The binder covers a patch of a Micromonosporaceae universal stress protein where the end of a helix meets several loops, a surface of prolines, arginines, a tyrosine and exposed backbone. All structures and outcomes here are computed predictions, and none has been tested at the bench.

Target sequence: MTAIQGAGPRVVVGVTDSKGSRWALAWAVGAARRYGLPLTVVCAYSTTVAAVHPLPVHDCQREAAEEVVRLLFAEVCGGVPADVPVAAVYAMDLPGRALTETAHAEDLLVIGTSGGLGGGTRRYCARHTRCPLVVVPRAEAAELLGSPVKVARRHRRDVPAL

Starting minibinder, 90 residues: DDDFVDGIYKLRVRIKDGHARVRIKKKNGAKINVLILAPKDIEVNVEIEIKKGKLKIKVKDENGKELPAEAAMNIYEDEASIAIIVEDAD

Predicted complex (target, then binder):
């Protein structure tokens, strides 16, 4: 994925090792494929415990995050899809910060309903994202509600008075 | 109660290969970013109304037929970013 394609819109999806990430990734891959957009996957990892203890733990935490993404693609798509340009961002940061710093105003930000700190990632993204946000329910929630979430976000009241 | 991004924006957009992007810069410095997603190649007329944080949209094809669409908007600082997904029911 070239930096020139970063000037155009992307689908940006946040994933963790949670089961909810399967649904978010599936929706994001489908959207990227259907609408001809590149996909960027963001996986945040923390080194708080690792920074206190063993050296060199950053590489192990990064490698674990890379494995999470690989396994998610294997499960959801049978591997990284060849028909969608895919990039990955691994960030040593809180999930919400990693997502909102990666996603630009021209992008579409996609997250699941089960983030690392429950609703905190969703709340942070809603408050700080520069682009529209799609929240994808888990299959269990979708079955209760009948369908996956469509894009339905309206204006946020975070905009400063200028 | 600064209505920095408020207005009516009328766009004629050719969607090819799934999406189109339109950027509008207002004289007051506000920016309107529009990402339009459709499952097929189509030319559409899109009317966007932003009024006091509320979004209304209307999408019509070349023949004036209204197409069902969903939209979301985020306003951040001096920018509004809008995604419009034209439904596949057409």
């Amino acid at each position: 994925m070239t930096a020139i394609q970063g000037a155009g819109p992307r689908v940006v999806v946040g994933v963790t090792d949670s089961k909810g990430s399967r649904w978010a990734l599936a929706w994001a891959v489908g959207a990227a494929r259907r609408y001809g957009l590149p996909l960027t996957v963001v996986c945040a990892y923390s080194t708080t415990v690792a920074a206190v203890h063993p050296l060199p733990v950053h590489d192990c935490q990064r490698e674990a995050a890379e494995e999470v993404v690989r396994l998610l693609f294997a499960e959801v798509c049978g591997g990284v899809p060849a028909d969608v340009p895919v990039a990955a961002v691994y960030a040593m940061d809180l999930p919400g910060r990693a997502l909102t710093e990666t996603a630009h105003a021209e992008d579409l930000l996609v997250i699941g309903t089960s983030g690392g700190l429950g609703g905190g990632t969703r709340r942070y993204c809603a408050r700080h994202t520069r682009c529209p946000l799609v929240v994808v329910p888990r299959a269990e929630a979708a079955e209760l509600l009948g369908s996956p979430v469509k894009v339905a976000r309206r204006h946020r009241r975070d905009v400063p008075a200028l | 109660d600064d209505d920095f991004v408020d207005g009516i924006y009328k766009l004629r957009v050719r969607i090819k290969d799934g999406h189109a992007r339109v950027r509008i810069k207002k004289k007051n410095g506000a920016k309107i970013n529009v990402l339009i997603l459709a499952p097929k190649d189509i030319e559409v007329n899109v009317e966007i109304e932003i009024k006091k944080g509320k979004l209304k949209i209307k999408v019509k094809d070349e023949n004036g037929k209204e197409l069902p669409a969903e939209a979301a908007m985020n306003i951040y600082e001096d920018e509004a970013s809008i995604a419009i997904i034209v439904e596949d029911a057409d």

The binder meets this patch mainly with side chains from strands 2, 3, 6 and 7. At each step a script mutates the incumbent, the best design so far, and the variant is compared with it.

Step 1. Taken on its own, Leu37→Val appears to disfavor binding strongly in the model. Binder Leu37, on strand 3, rests against target Tyr35. Valine still reaches that residue, but the binder shifts and its His19 loses a hydrogen bond to the backbone of target Gly36. New contacts, including a hydrogen bond from binder Glu70 to target Ser147, evidently do not compensate. The shorter, branched side chain may seat the strand less well. Leucine stays.

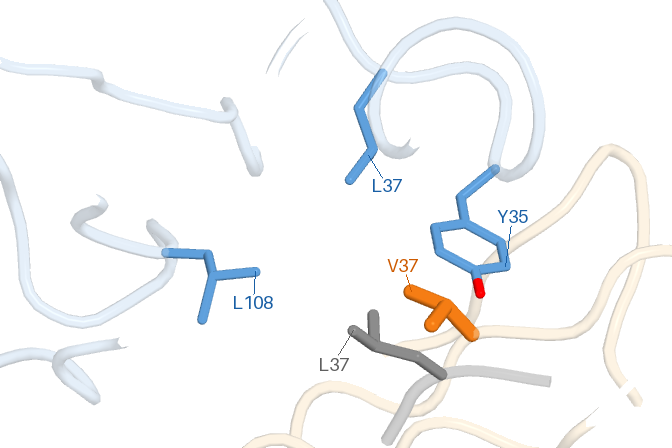
Binder Leu37→Val beside target Tyr35, Leu37 and Leu108, with the old side chain gray, the new one orange and target residues blue. Throughout, dashed lines are the polar contacts of just the one model drawn; the description keeps to bonds found in a majority of the models.

Step 2. Given His19→Lys, the variant is expected to fall far short of the incumbent in binding the target. On strand 2, His19 hydrogen-bonds to the backbone of target Tyr35 and Gly36 and leans on target Leu37. Lysine touches target Pro9 and Leu37 but makes neither bond, and the binder moves, exchanging several other contacts. A flexible amine is probably a poor substitute for a ring that holds its polar atoms in place. The mutation is dropped.

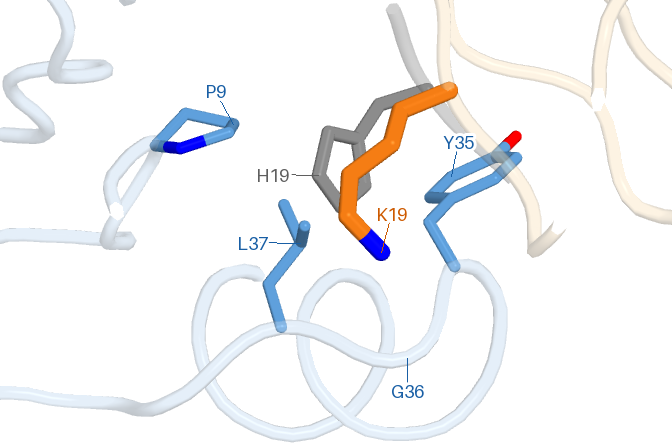
Binder His19→Lys with target Pro9, Tyr35, Gly36 and Leu37.

Step 3. The short version for Ala83→Gln: much worse predicted binding. Ala83, on strand 7, lies against target Pro132. Glutamine also reaches target Leu108, but the pose changes and binder Asn74 loses its packing against target Thr129. This suggests that a long polar side chain fits badly in this nonpolar spot, and alanine is kept.

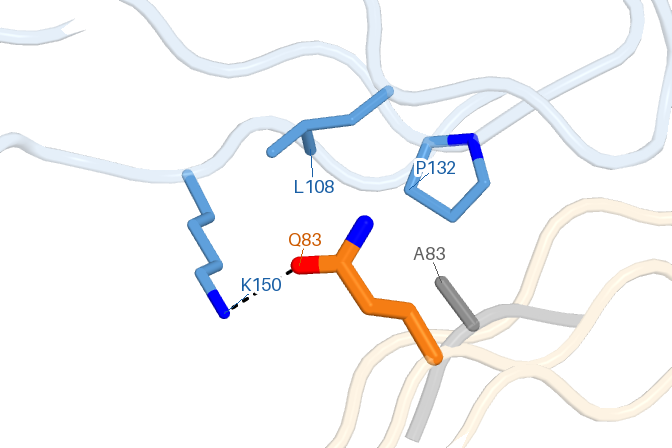
Binder Ala83→Gln with target Leu108, Pro132 and Lys150.

Step 4. In our computational screen, Glu70→Asp/Tyr76→Arg is predicted to leave binding about unchanged. Both positions are on strand 6. Glu70 only grazes target Lys150, and aspartate finds no lasting partner. Arginine keeps the tyrosine's contact with target Arg130 and adds a hydrogen bond to the backbone of target Arg127, while binder His19 loses its bond to target Gly36. Gains and losses may cancel. Neither mutation is carried forward.

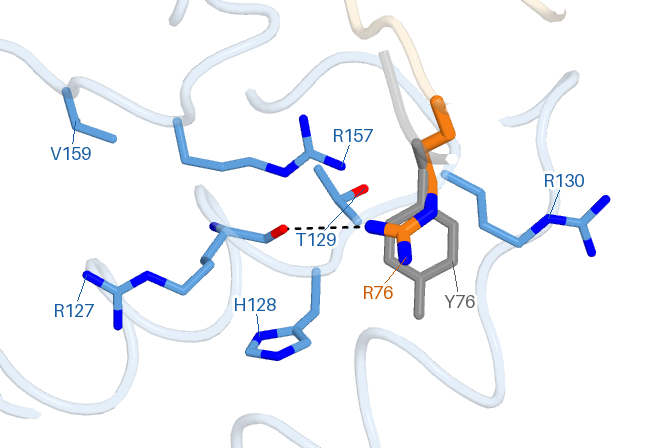
Binder Tyr76→Arg near target Arg127, His128, Thr129 and Arg130.

Step 5. By itself, Leu37→Gln appears to disfavor modelled binding severely. The leucine lies against target Tyr35, but the glutamine variant cannot be placed reliably, so its contacts are unknown. An amide plausibly makes a poorer partner for the aromatic ring than a hydrocarbon does. The incumbent stands.

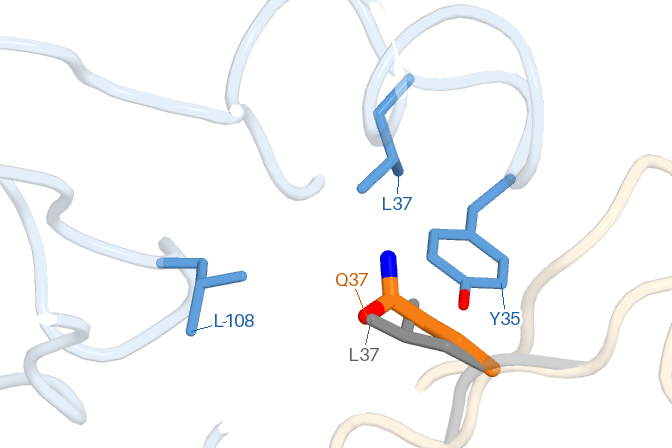
Binder Leu37→Gln, overlaid on the earlier design's pose, with target Tyr35, Leu37 and Leu108.

Step 6. With Asp78→Asn/Ala83→Ile, the variant is expected to bind less well than the incumbent. Loop position 78 has no stable target contact in either form. Isoleucine at 83 keeps target Pro132 and adds Leu108, as glutamine does. Extra bulk may be unwelcome here even when nonpolar, though the two mutations are not separated. Both are discarded.

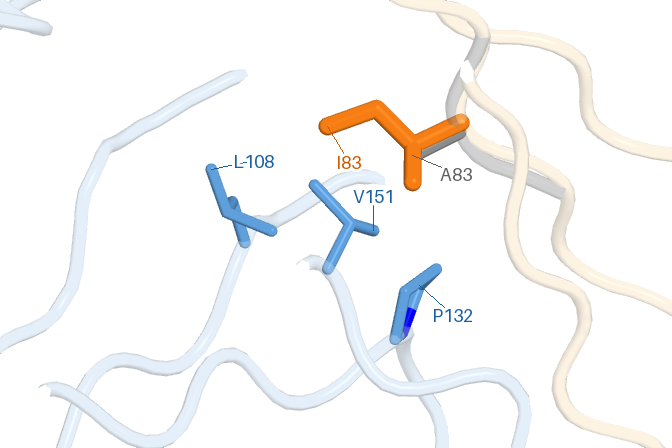
Binder Ala83→Ile with target Leu108, Pro132 and Val151.

Step 7. In brief, the prediction for Leu37→Ala is worse binding. Alanine still touches target Tyr35, but as with valine the binder shifts and its His19 lets go of target Gly36. Leucine's reach may help preserve that arrangement. Alanine costs less than valine, so length cannot be the whole explanation. Leucine is retained.

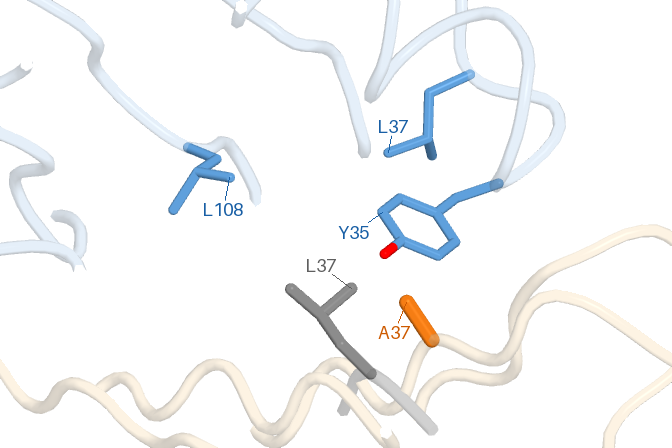
Binder Leu37→Ala with target Tyr35, Leu37 and Leu108.

Step 8. Our screen predicts that Leu35→His greatly weakens binding. Binder Leu35, on strand 3, covers target Pro9, whereas the histidine variant yields no trustworthy placement. A rigid, more polar ring presumably suits the proline less well than leucine does. The mutation is set aside.

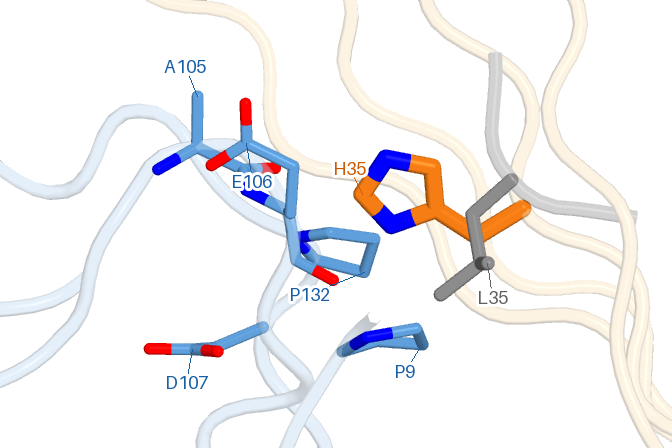
Binder Leu35→His with target Pro9, Ala105, Glu106, Asp107 and Pro132.

Step 9. Taken alone, Ala83→Glu appears to disfavor computed binding heavily. Alanine's methyl group meets target Pro132; with glutamate, the model settles on no dependable complex. Burying a larger, charged group beside target Pro132 and Leu108 would probably be costly. The starting design remains the incumbent.

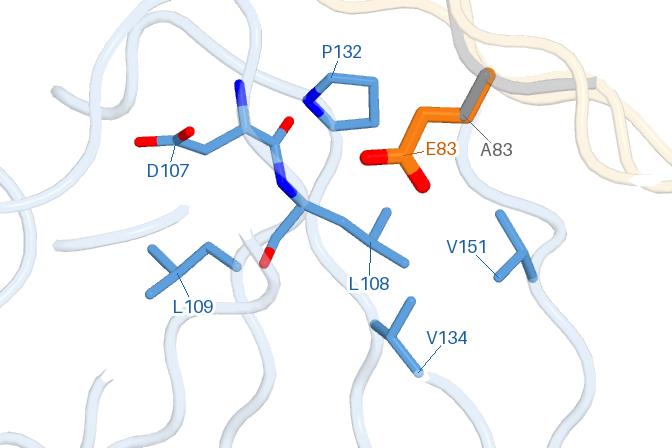
Binder Ala83→Glu, overlaid on the earlier design's pose, near target Asp107, Leu108, Pro132 and Val134.

Step 10. Given Glu77→Lys/Asp90→Asn, the variant is expected to surpass the incumbent in binding the target. Both are loop positions. Glu77 brushes target Leu162, while Lys77 holds no steady contact, nor does either residue at 90. The contacts do not explain the gain. Making the binder less negative may help, but neither mutation can be credited alone. Both enter the new incumbent.

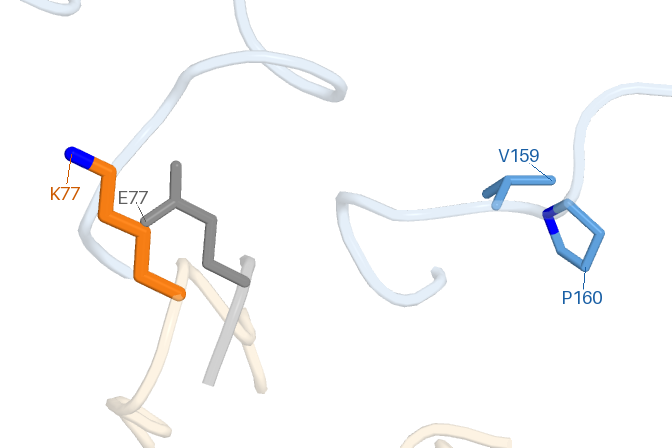
Binder Glu77→Lys with target Val159 and Pro160.

Step 11. The short version for Arg21→Asn: likely no change in predicted binding. In the incumbent, Arg21 on strand 2 lies against target Pro9 and forms a salt bridge with target Glu106. Asparagine trades these for a hydrogen bond to Glu106. Elsewhere, the backbone of binder Gly53 bonds to target Arg153, and binder Ala72 meets target Val151. The salt bridge seems replaceable, but with no clear gain arginine stays.

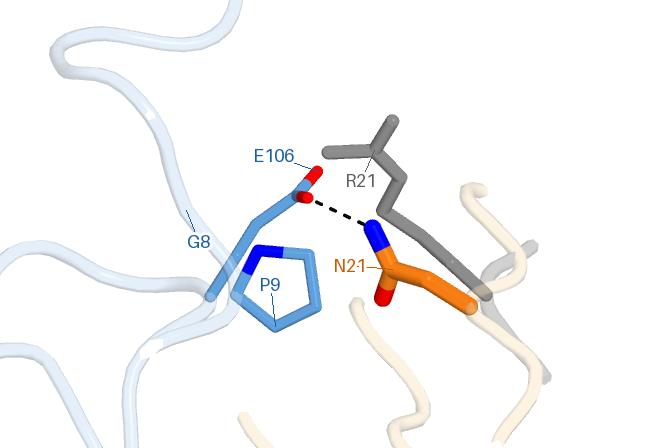
Binder Arg21→Asn with target Gly8, Pro9 and Glu106.

Step 12. In the screen, Arg21→Lys/Ala38→Ser is predicted to leave binding much as it is. Lysine rests against target Glu106, without arginine's salt bridge or its contact with target Pro9. In the loop after strand 3, Ala38 skims target Arg34 and Tyr35, and serine skims only Tyr35. Position 21 again looks tolerant of another polar side chain. Neither mutation is adopted.

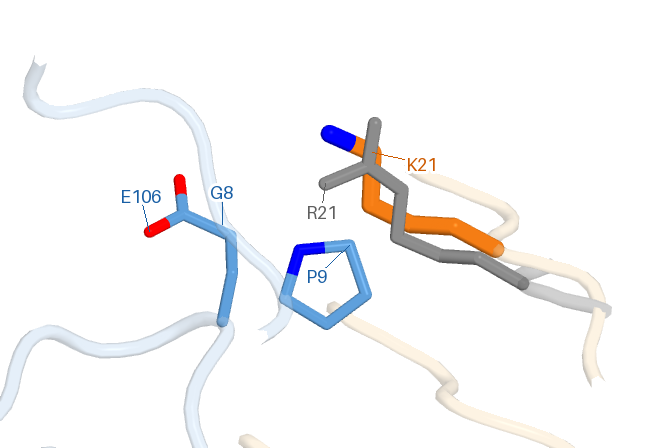
Binder Arg21→Lys with target Gly8, Pro9 and Glu106.

Step 13. On its own, Ala72→Ile appears to favor binding in the model. Ala72, on strand 6, hardly reaches target Pro132 and Leu133. Isoleucine settles against target Pro132 and Val159, and the pose adjusts, with binder Tyr76 now also meeting target His128. The larger hydrophobic side chain probably fills space that alanine leaves open. This variant becomes the incumbent.

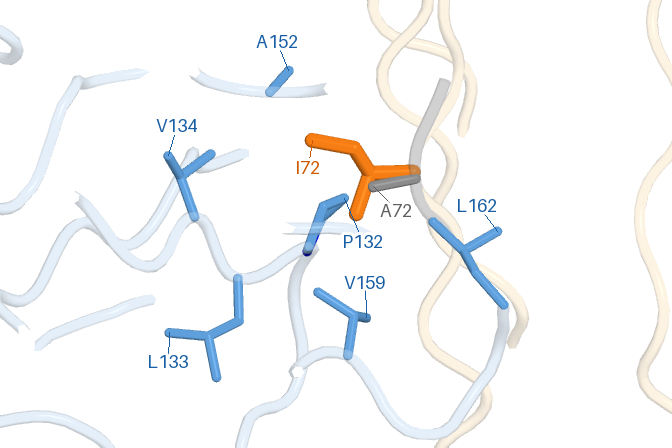
Binder Ala72→Ile near target Pro132, Leu133, Val134 and Val159.

Step 14. With Lys31→Ile/Ile72→Ala, binding is expected to fall short of the incumbent's. Position 31, on strand 3, has no persistent target contact before or after. Returning to alanine at 72 gives up target Pro132 and Val159 for Val151. Since step 13 isolates the benefit of isoleucine there, its removal is the likelier cause. Lys31 and Ile72 stay.

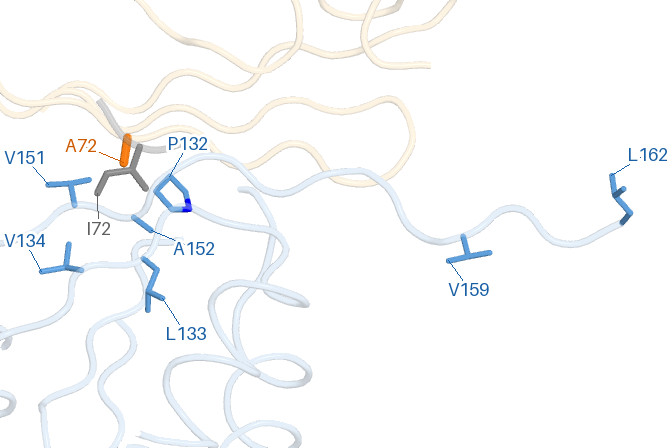
Binder Ile72→Ala near target Pro132, Val151 and Val159.

Step 15. In short, the prediction for Leu55→Tyr is about the same binding. Neither side chain at this strand 5 position engages the target steadily, which may be why the swap matters little even though the pose moves. It is not kept.

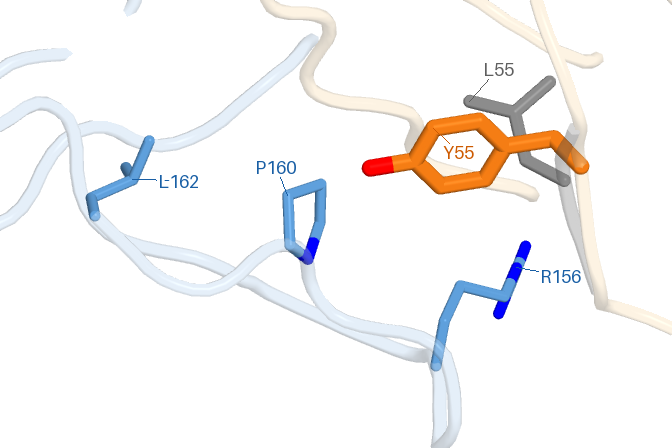
Binder Leu55→Tyr with target Arg156, Pro160 and Leu162.

The best design overall comes from step 13 and carries Ala72→Ile/Glu77→Lys/Asp90→Asn. It is predicted to bind far better than the start, and its interface is modelled with confidence.

Final sequence: DDDFVDGIYKLRVRIKDGHARVRIKKKNGAKINVLILAPKDIEVNVEIEIKKGKLKIKVKDENGKELPAEAIMNIYKDEASIAIIVEDAN

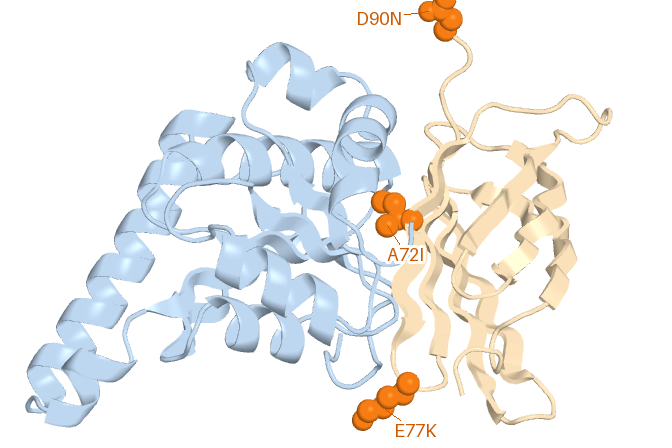
The whole final complex, with the target pale blue, the binder pale orange and the side chains that differ from the start as orange spheres.

For this target, the predictions favor well-fitted nonpolar side chains alongside hydrogen bonds to exposed backbone. The nonpolar set is binder Leu35 on target Pro9, binder Leu37 on target Tyr35, and two different sizes around target Pro132: a small alanine at binder position 83 and a larger isoleucine at 72, which also reaches target Val159. Binder His19 bonds to the backbone of target Tyr35 and is preferred over lysine. Binder Asn74 and Ser81 add backbone hydrogen bonds, and binder Pro39 and Asp88 meet target Arg34 through packing and a salt bridge, although no step tests these residues.

Binder positions 21 and 76 appear to accept the polar alternatives tried, and removing the acidic groups at 77 and 90 is favored as a pair. The predictions argue against shortening binder Leu37, putting polar groups at 35 or 37, and adding bulk or charge at 83.